User: The target is zonular occludens toxin (Zot) from Eubacteriales.

Target sequence: MIKVVCGGKGIGKTKYLIADANNMLNDCLGEIVFINHDNSLMHSLKHQIRYVNTSDFPVKGINEIFAMICGIIAENYDVKAIYMDGLGRHVQNPEETAQFFEKIKELSEKYSVKFVFSMSGDISGIPDFVQKEFTC

Starting minibinder: SLRAQLKAAENETERIYHIAHAFHKRHRKGELSPEEKATYNQKLRELDAIRAILVRLIALVEAEDAQ

The two are predicted to dock like this:
Amino acid sequence: MIKVVCGGKGIGKTKYLIADANNMLNDCLGEIVFINHDNSLMHSLKHQIRYVNTSDFPVKGINEIFAMICGIIAENYDVKAIYMDGLGRHVQNPEETAQFFEKIKELSEKYSVKFVFSMSGDISGIPDFVQKEFTC
Amino acid sequence: SLRAQLKAAENETERIYHIAHAFHKRHRKGELSPEEKATYNQKLRELDAIRAILVRLIALVEAEDAQ
Repeated sequence: MIKVVCGGKGIGKTKYLIADANNMLNDCLGEIVFINHDNSLMHSLKHQIRYVNTSDFPVKGINEIFAMICGIIAENYDVKAIYMDGLGRHVQNPEETAQFFEKIKELSEKYSVKFVFSMSGDISGIPDFVQKEFTC
Repeated sequence: SLRAQLKAAENETERIYHIAHAFHKRHRKGELSPEEKATYNQKLRELDAIRAILVRLIALVEAEDAQ
């Protein structure tokens, strides 16, 4: 399952991801990974979730984000869910967004990994197979 | 300053979080000795304590910024 949390300004998208990730621990016998740009969300997440700060690495664009996700899965085939806040900061146009989600679909199907992203701004590139969740 | 204290608390939270997560991975695999389980529980208490401090510092910084 691939979901994008969309919509309004403020922290509603981030709160959705944090709550969903923390609740996923109740139903998950594998590893849950949360990817963010900084460490600001660490106080809100249960320590059983693997936290990845992209600012610790020279990772800028969406292709580098995809490669990092591939590496996370390759290191541990017990990954069941990957959450990422702020996907929009890594895309420049709707075509990049569409291409990214096509590649994510392949990973999700092959490795049975749930993906949940948050995205502000232009969502026109998000494919129809991605479940869109709108928050206030 | 409050901002310097906030940065320090954020850094300490990151450090303890990653240590606690590493213990969790070993615990899930059944790889912790009784002594290591005691250490893990102490790290969880430290994490709870630093998070409480962090929340208070965030509130104080926000109050200072509002003046």

Every structure and binding outcome discussed here is computed rather than measured. What does the binder substitution Y17→Q do?

Advisor: Y17→Q is expected to reduce affinity greatly. From the binder's first helix, Y17 rests against target M42, L45, K46, H47 and Y51, and hydrogen bonds to the backbone of K46 and I49. With glutamine, the binder cannot be placed reliably on the target. The smaller amide probably cannot replace both the ring's broad surface and the hydroxyl's reach.

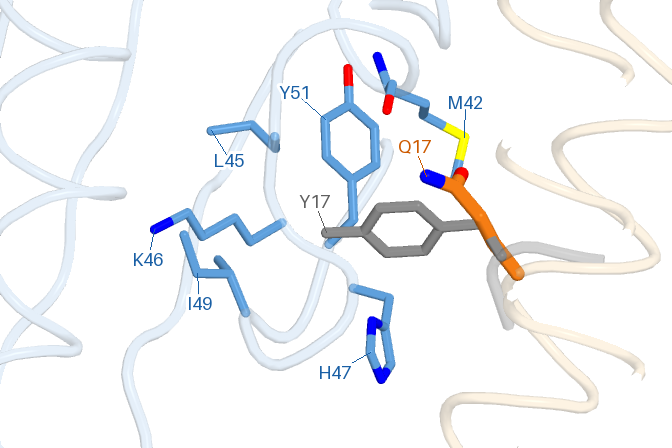
Y17→Q is overlaid on the starting pose, with the old side chain gray, the new one orange, and target M42, L45, K46, H47, I49 and Y51 blue. Each close-up shows one of several predicted models, with close polar atoms joined by dashes; the text goes by what most predictions agree on, which may be fewer bonds.

User: What about A20→G, a turn further along that helix?

Advisor: Predicted affinity is far lower with A20→G. The alanine methyl touches target H47, and without it no dependable binding arrangement emerges. Glycine both removes that contact and tends to loosen helices, so either effect could be responsible.

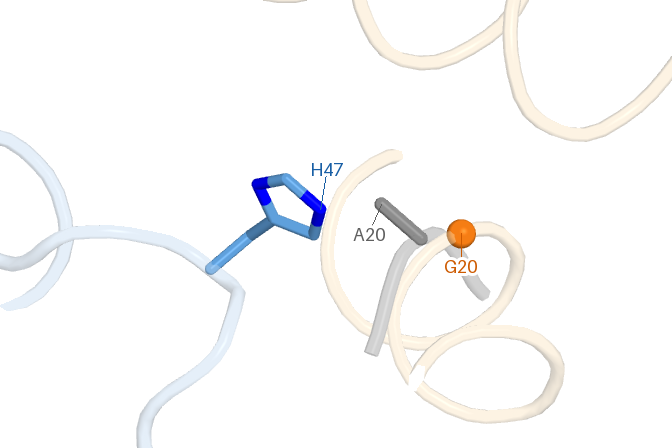
A20→G is overlaid on the starting pose beside target H47.

User: How does E14→I fare?

Advisor: E14→I is predicted to diminish binding sharply. E14, in the first helix, hydrogen bonds to target N39 and lies against N39 and M42, close to the negative charge of target D56. Isoleucine removes the like-charge pairing, yet the binder's placement becomes uncertain. Its bulky, beta-branched shape may fit poorly here.

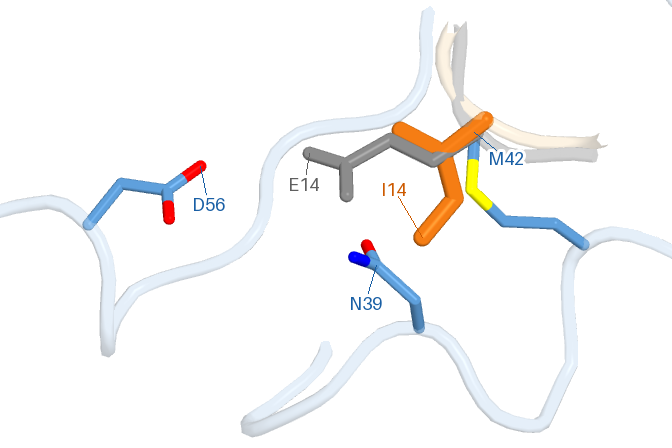
E14→I is superimposed on the starting pose near target N39, M42 and D56.

User: And Y17→G?

Advisor: Y17→G is computed to be highly unfavorable. Glycine offers nothing in place of the ring contacts or the hydrogen bonds to the target backbone, and the prediction settles on no trustworthy complex. Extra flexibility in the helix may add to the cost.

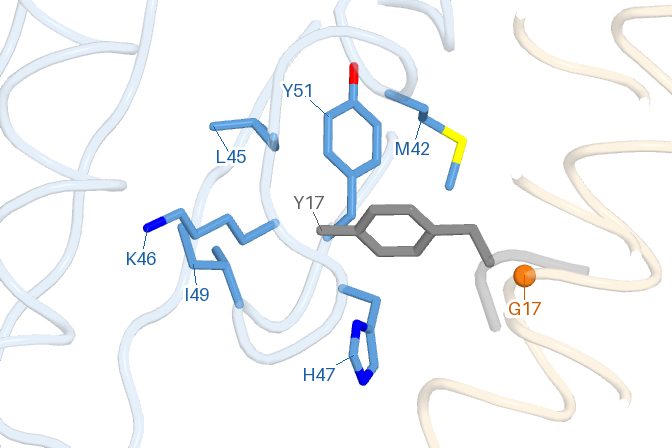
Y17→G is laid onto the starting pose among target M42, L45, K46, H47, I49 and Y51.

User: What happens with K25→R?

Advisor: K25→R leaves predicted affinity essentially unchanged. This first-helix lysine only grazes target E31 and E75, whereas arginine forms salt bridges with both. It also comes near the positive charge of target R50, which may cancel the benefit. The starting design remains the incumbent, meaning the best so far.

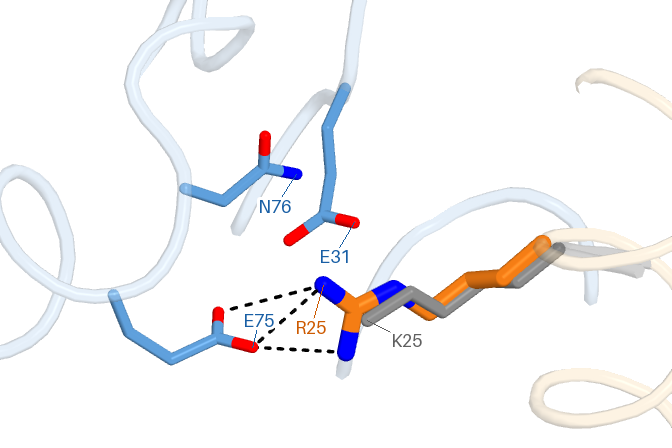
K25→R appears with target E31, E75 and N76.

User: How does E14→A compare with the incumbent?

Advisor: E14→A is expected to enhance affinity greatly, and this variant becomes the incumbent. Alanine gives up the hydrogen bond to target N39 but still touches N39 and M42, and it puts no charge near D56. Elsewhere, binder E10 now meets target S40, and binder R51 gains a hydrogen bond to the backbone of target H43. Isoleucine also removes the charge, so relief of repulsion cannot be the whole explanation. Alanine's small size and preference for helices probably matter too.

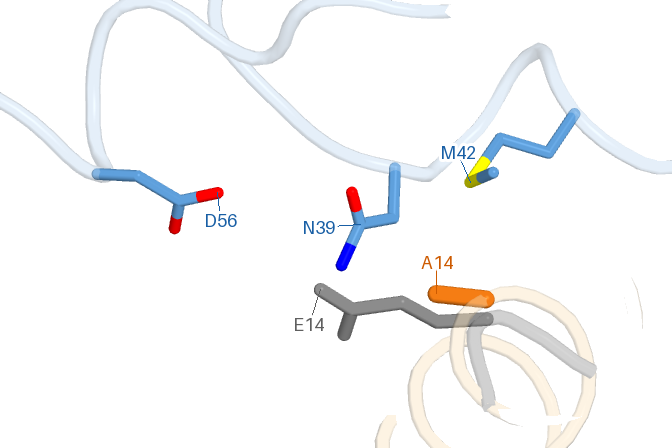
E14→A is shown beside target N39, M42 and D56.

User: With A14 carried forward, what does R51→W do?

Advisor: Predicted affinity is lower with R51→W. From the binder's second helix, R51 leans on target H43 and hydrogen bonds to the backbone of H43 and L45. Tryptophan keeps the H43 contact but makes neither bond, suggesting that a rigid ring is a poor substitute for a flexible donor that can reach backbone carbonyls.

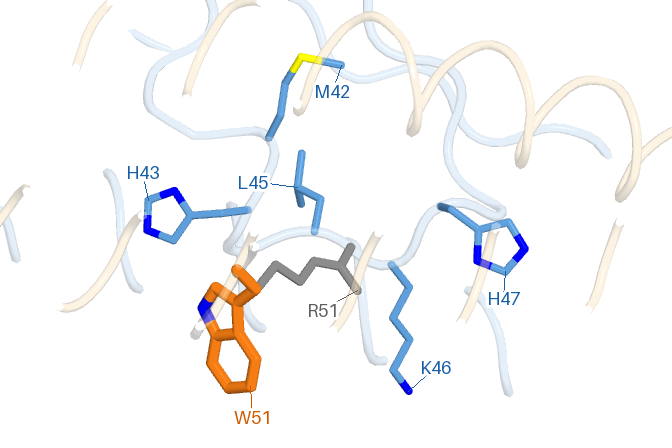
R51→W is drawn with target M42, H43, L45, K46 and H47.

User: What is the result for Y17→A?

Advisor: Y17→A is predicted to diminish binding severely. In the incumbent, the tyrosine touches target M42, L45, K46, H47, I49 and Y51 and retains its backbone hydrogen bonds. With alanine, the binder's position on the target is in doubt. Since alanine suits a helix well, the likely cause is the missing tyrosine side chain itself.

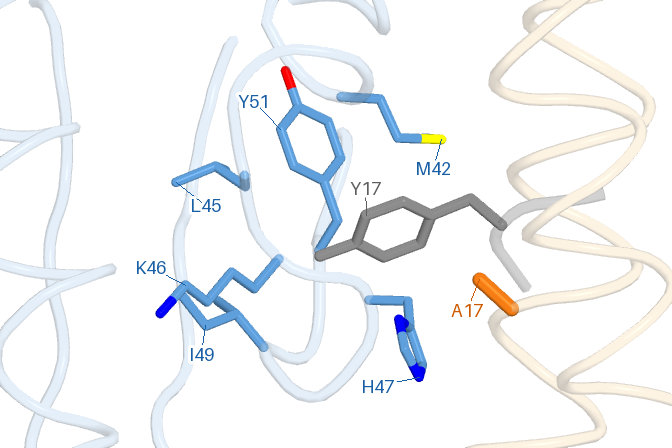
Y17→A is shown among target M42, L45, K46, H47, I49 and Y51.

User: Back in the second helix, what about R51→A?

Advisor: R51→A is expected to reduce affinity by a wide margin. Arginine's hold on target H43 and on the backbone of H43 and L45 is gone, and the binder adopts a different pose, in which A51 lies against target F66, A67 and C70. Those contacts reflect a relocated binder, so they are no addition to the original interface. The shift suggests that a long side chain at binder position 51 helps keep the binder at its site.

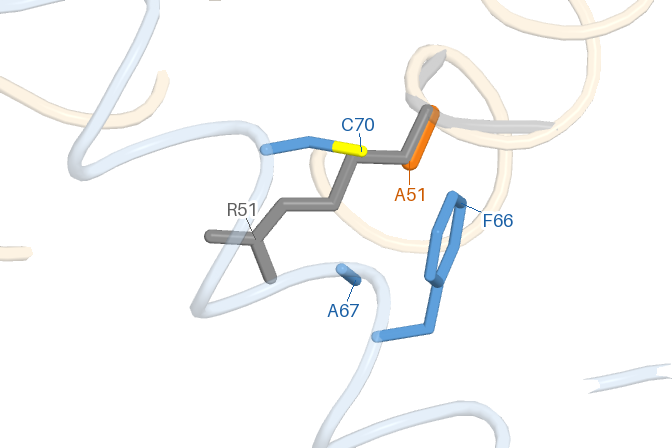
R51→A is shown near target F66, A67 and C70, with the incumbent binder laid onto the variant's pose.

User: How does H18→W turn out?

Advisor: H18→W is computed to be unfavorable. Binder H18, next to the tyrosine in the first helix, sits against target M42 and Y51, while tryptophan only brushes them. The larger ring apparently cannot settle where histidine does, so the added surface brings less contact.

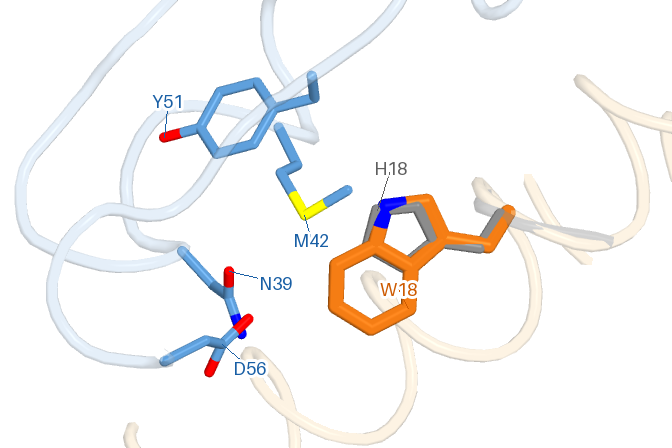
H18→W appears with target N39, M42, Y51 and D56.

User: What does A20→L do?

Advisor: Predicted affinity is much lower with A20→L. Alanine fits directly against target H47, and with leucine there the complex has no well-defined arrangement. Leucine is nonpolar and comfortable in a helix, as alanine is, which points to size as the problem. There is probably little room between the binder's first helix and the target histidine.

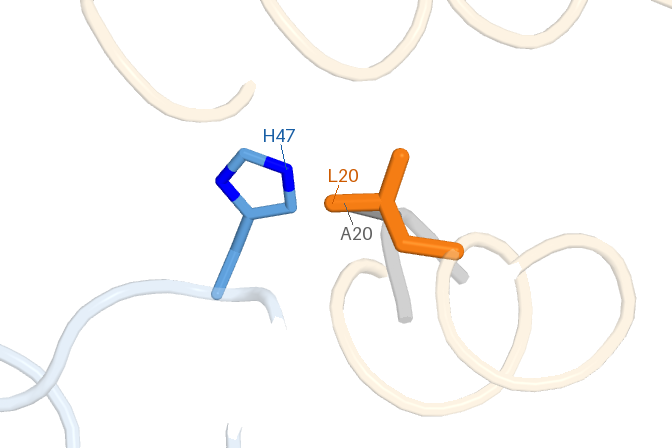
A20→L is drawn next to target H47.

User: And L47→K in the binder?

Advisor: L47→K is predicted to diminish binding drastically. Binder L47, in the second helix, touches target H47, which happens to share its number. The lysine variant cannot be positioned with any certainty. Target H47 is surrounded by binder Y17, A20, Y40, L44 and L47, and a charged amine would plausibly be costly to bury in such a largely nonpolar setting.

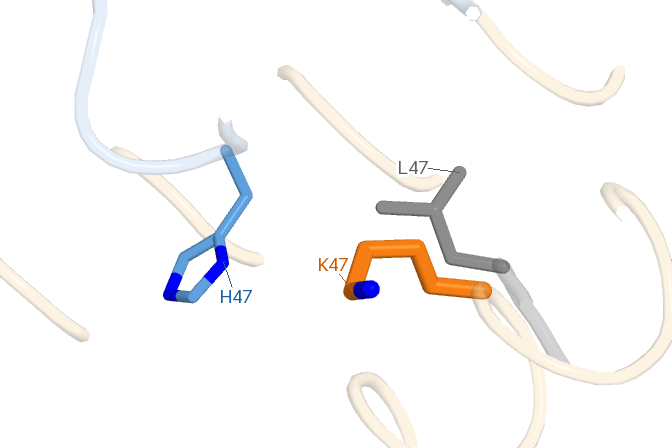
L47→K in the binder is shown beside target H47.

User: How does A20→Q compare?

Advisor: A20→Q is computed to be strongly unfavorable. Glutamine keeps alanine's contact with target H47 and even adds a hydrogen bond to that residue's backbone. However, binder Y17 loses touch with target L45 and K46, and binder H18 with target M42. The longer side chain seems to prop the first helix away from the target, gaining a local bond at the expense of close packing nearby.

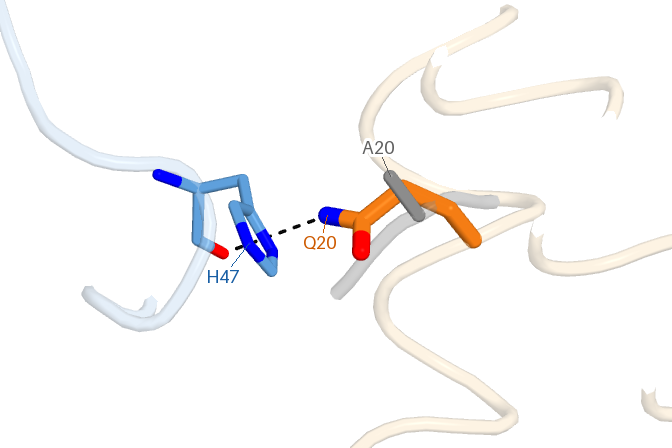
A20→Q appears alongside target H47.

User: What happens with R51→K?

Advisor: R51→K is predicted to boost binding, and the variant takes over as the incumbent, carrying both A14 and K51. Like arginine, lysine rests on target H43 and hydrogen bonds to the backbone of L45, although the bond to the H43 backbone is lost. It preserves the flexible, positively charged donor that tryptophan and alanine lack. The contacts do not explain why it surpasses arginine, though its slimmer tip may be easier to accommodate.

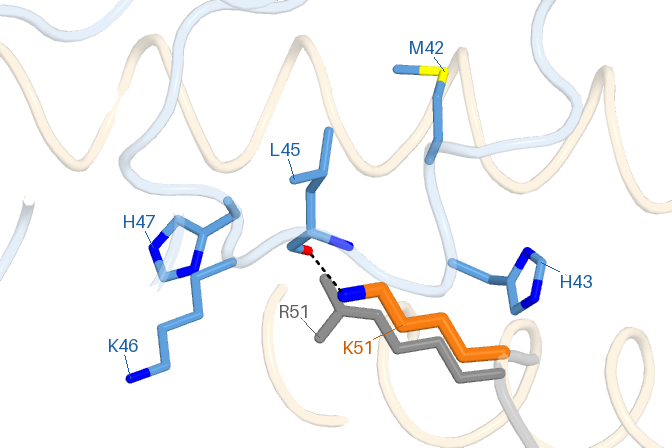
R51→K is shown with target M42, H43, L45, K46 and H47.

User: With K51 now in place, what does A20→L do?

Advisor: Against this incumbent too, A20→L is expected to reduce affinity greatly. Alanine still meets target H47, and leucine again leaves the binding geometry unresolved. The substitution in the second helix apparently opens no extra room at binder position 20.

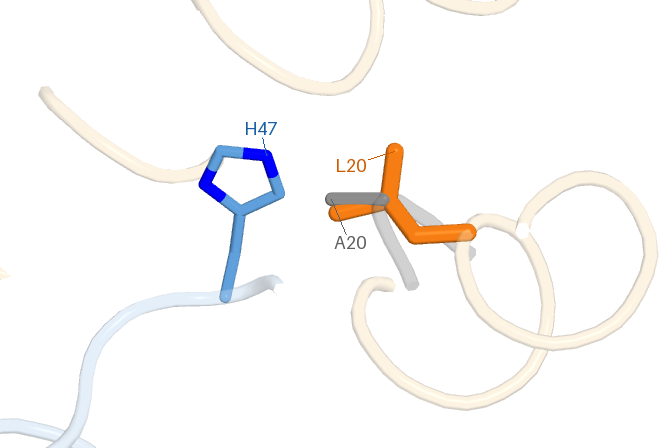
A20→L, made in the binder carrying K51, is drawn beside target H47.

User: What about L44→N?

Advisor: With L44→N, predicted affinity is far lower. Leucine, in the binder's second helix, presses against target H47, and asparagine trades that packing for a hydrogen bond to the same residue. The bond probably does not repay the lost nonpolar contact and the cost of taking an amide out of water. Asparagine is also less suited to a helix than leucine.

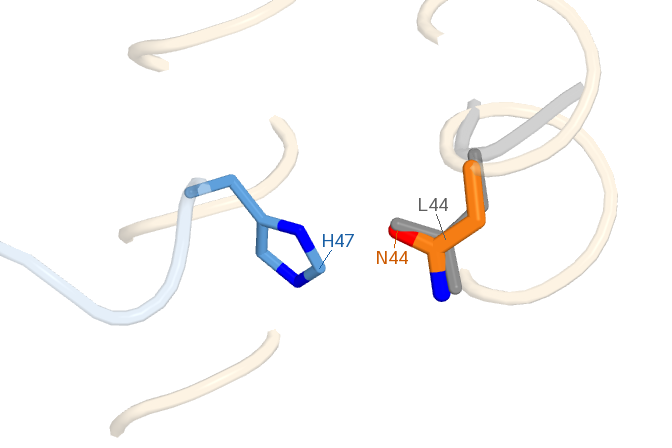
L44→N is shown next to target H47.

User: How does L54→V fare?

Advisor: L54→V is computed to be highly favorable, making this variant the incumbent. Both leucine and valine reach from the second helix to target H43, so the position keeps its partner. The gains appear in the first helix, where binder E10 now touches target N39, binder N11 hydrogen bonds to N39, and binder T13 meets target M42. The shorter side chain may let this end of the binder settle closer to the target.

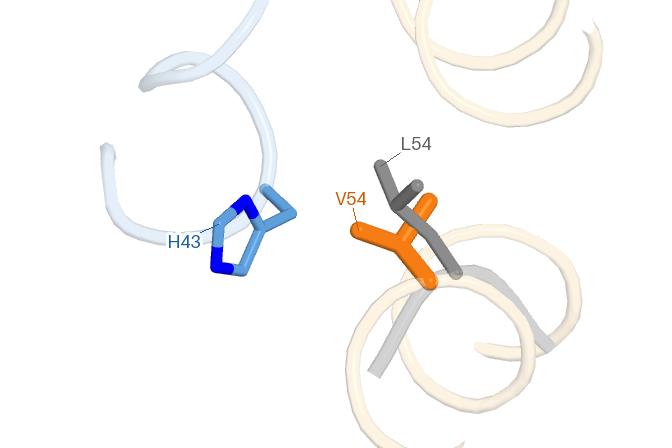
L54→V is drawn with target H43.

User: Which design is best overall, and what does this target want from a binder?

Advisor: The best is the variant carrying E14→A/R51→K/L54→V. Its predicted affinity is far higher than that of the starting design, and its interface is modelled with confidence.

Final minibinder: SLRAQLKAAENETARIYHIAHAFHKRHRKGELSPEEKATYNQKLRELDAIKAIVVRLIALVEAEDAQ

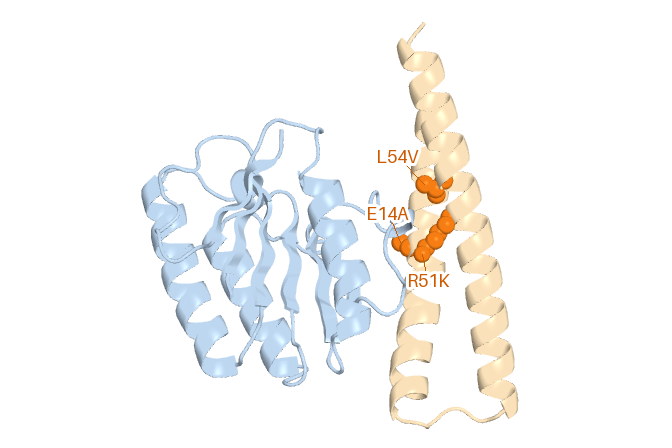
The whole final complex is shown with the target pale blue, the binder pale orange, and the side chains from E14→A/R51→K/L54→V as orange spheres.

The predictions favor a binder whose two helices fit closely around the target stretch from N39 to Y51, especially H47. Binder position 17 calls for tyrosine, whose ring lies along that stretch while its hydroxyl bonds to the backbone. Around target H47, the preference is for alanine at binder position 20 and nonpolar leucines at 44 and 47. Histidine suits position 18 better than tryptophan. Binder H21, H24, R28 and Y40 also contact the target, but no variant tests their importance.

Near target N39, M42 and H43, the predictions favor compact side chains, with alanine at binder position 14 and valine at 54. Position 51 does best with a long, flexible, positive donor that reaches the target backbone, lysine ahead of arginine.

For higher predicted affinity, avoid replacing the tyrosine with something smaller, putting glycine or a larger residue at binder position 20, placing isoleucine or glutamate at 14, using alanine or tryptophan at 51, or making 44 or 47 polar. An added polar contact is not enough by itself: the salt bridges from binder position 25 bring no computed gain, and the new hydrogen bonds from 20 and 44 come with lost packing and much weaker predicted binding.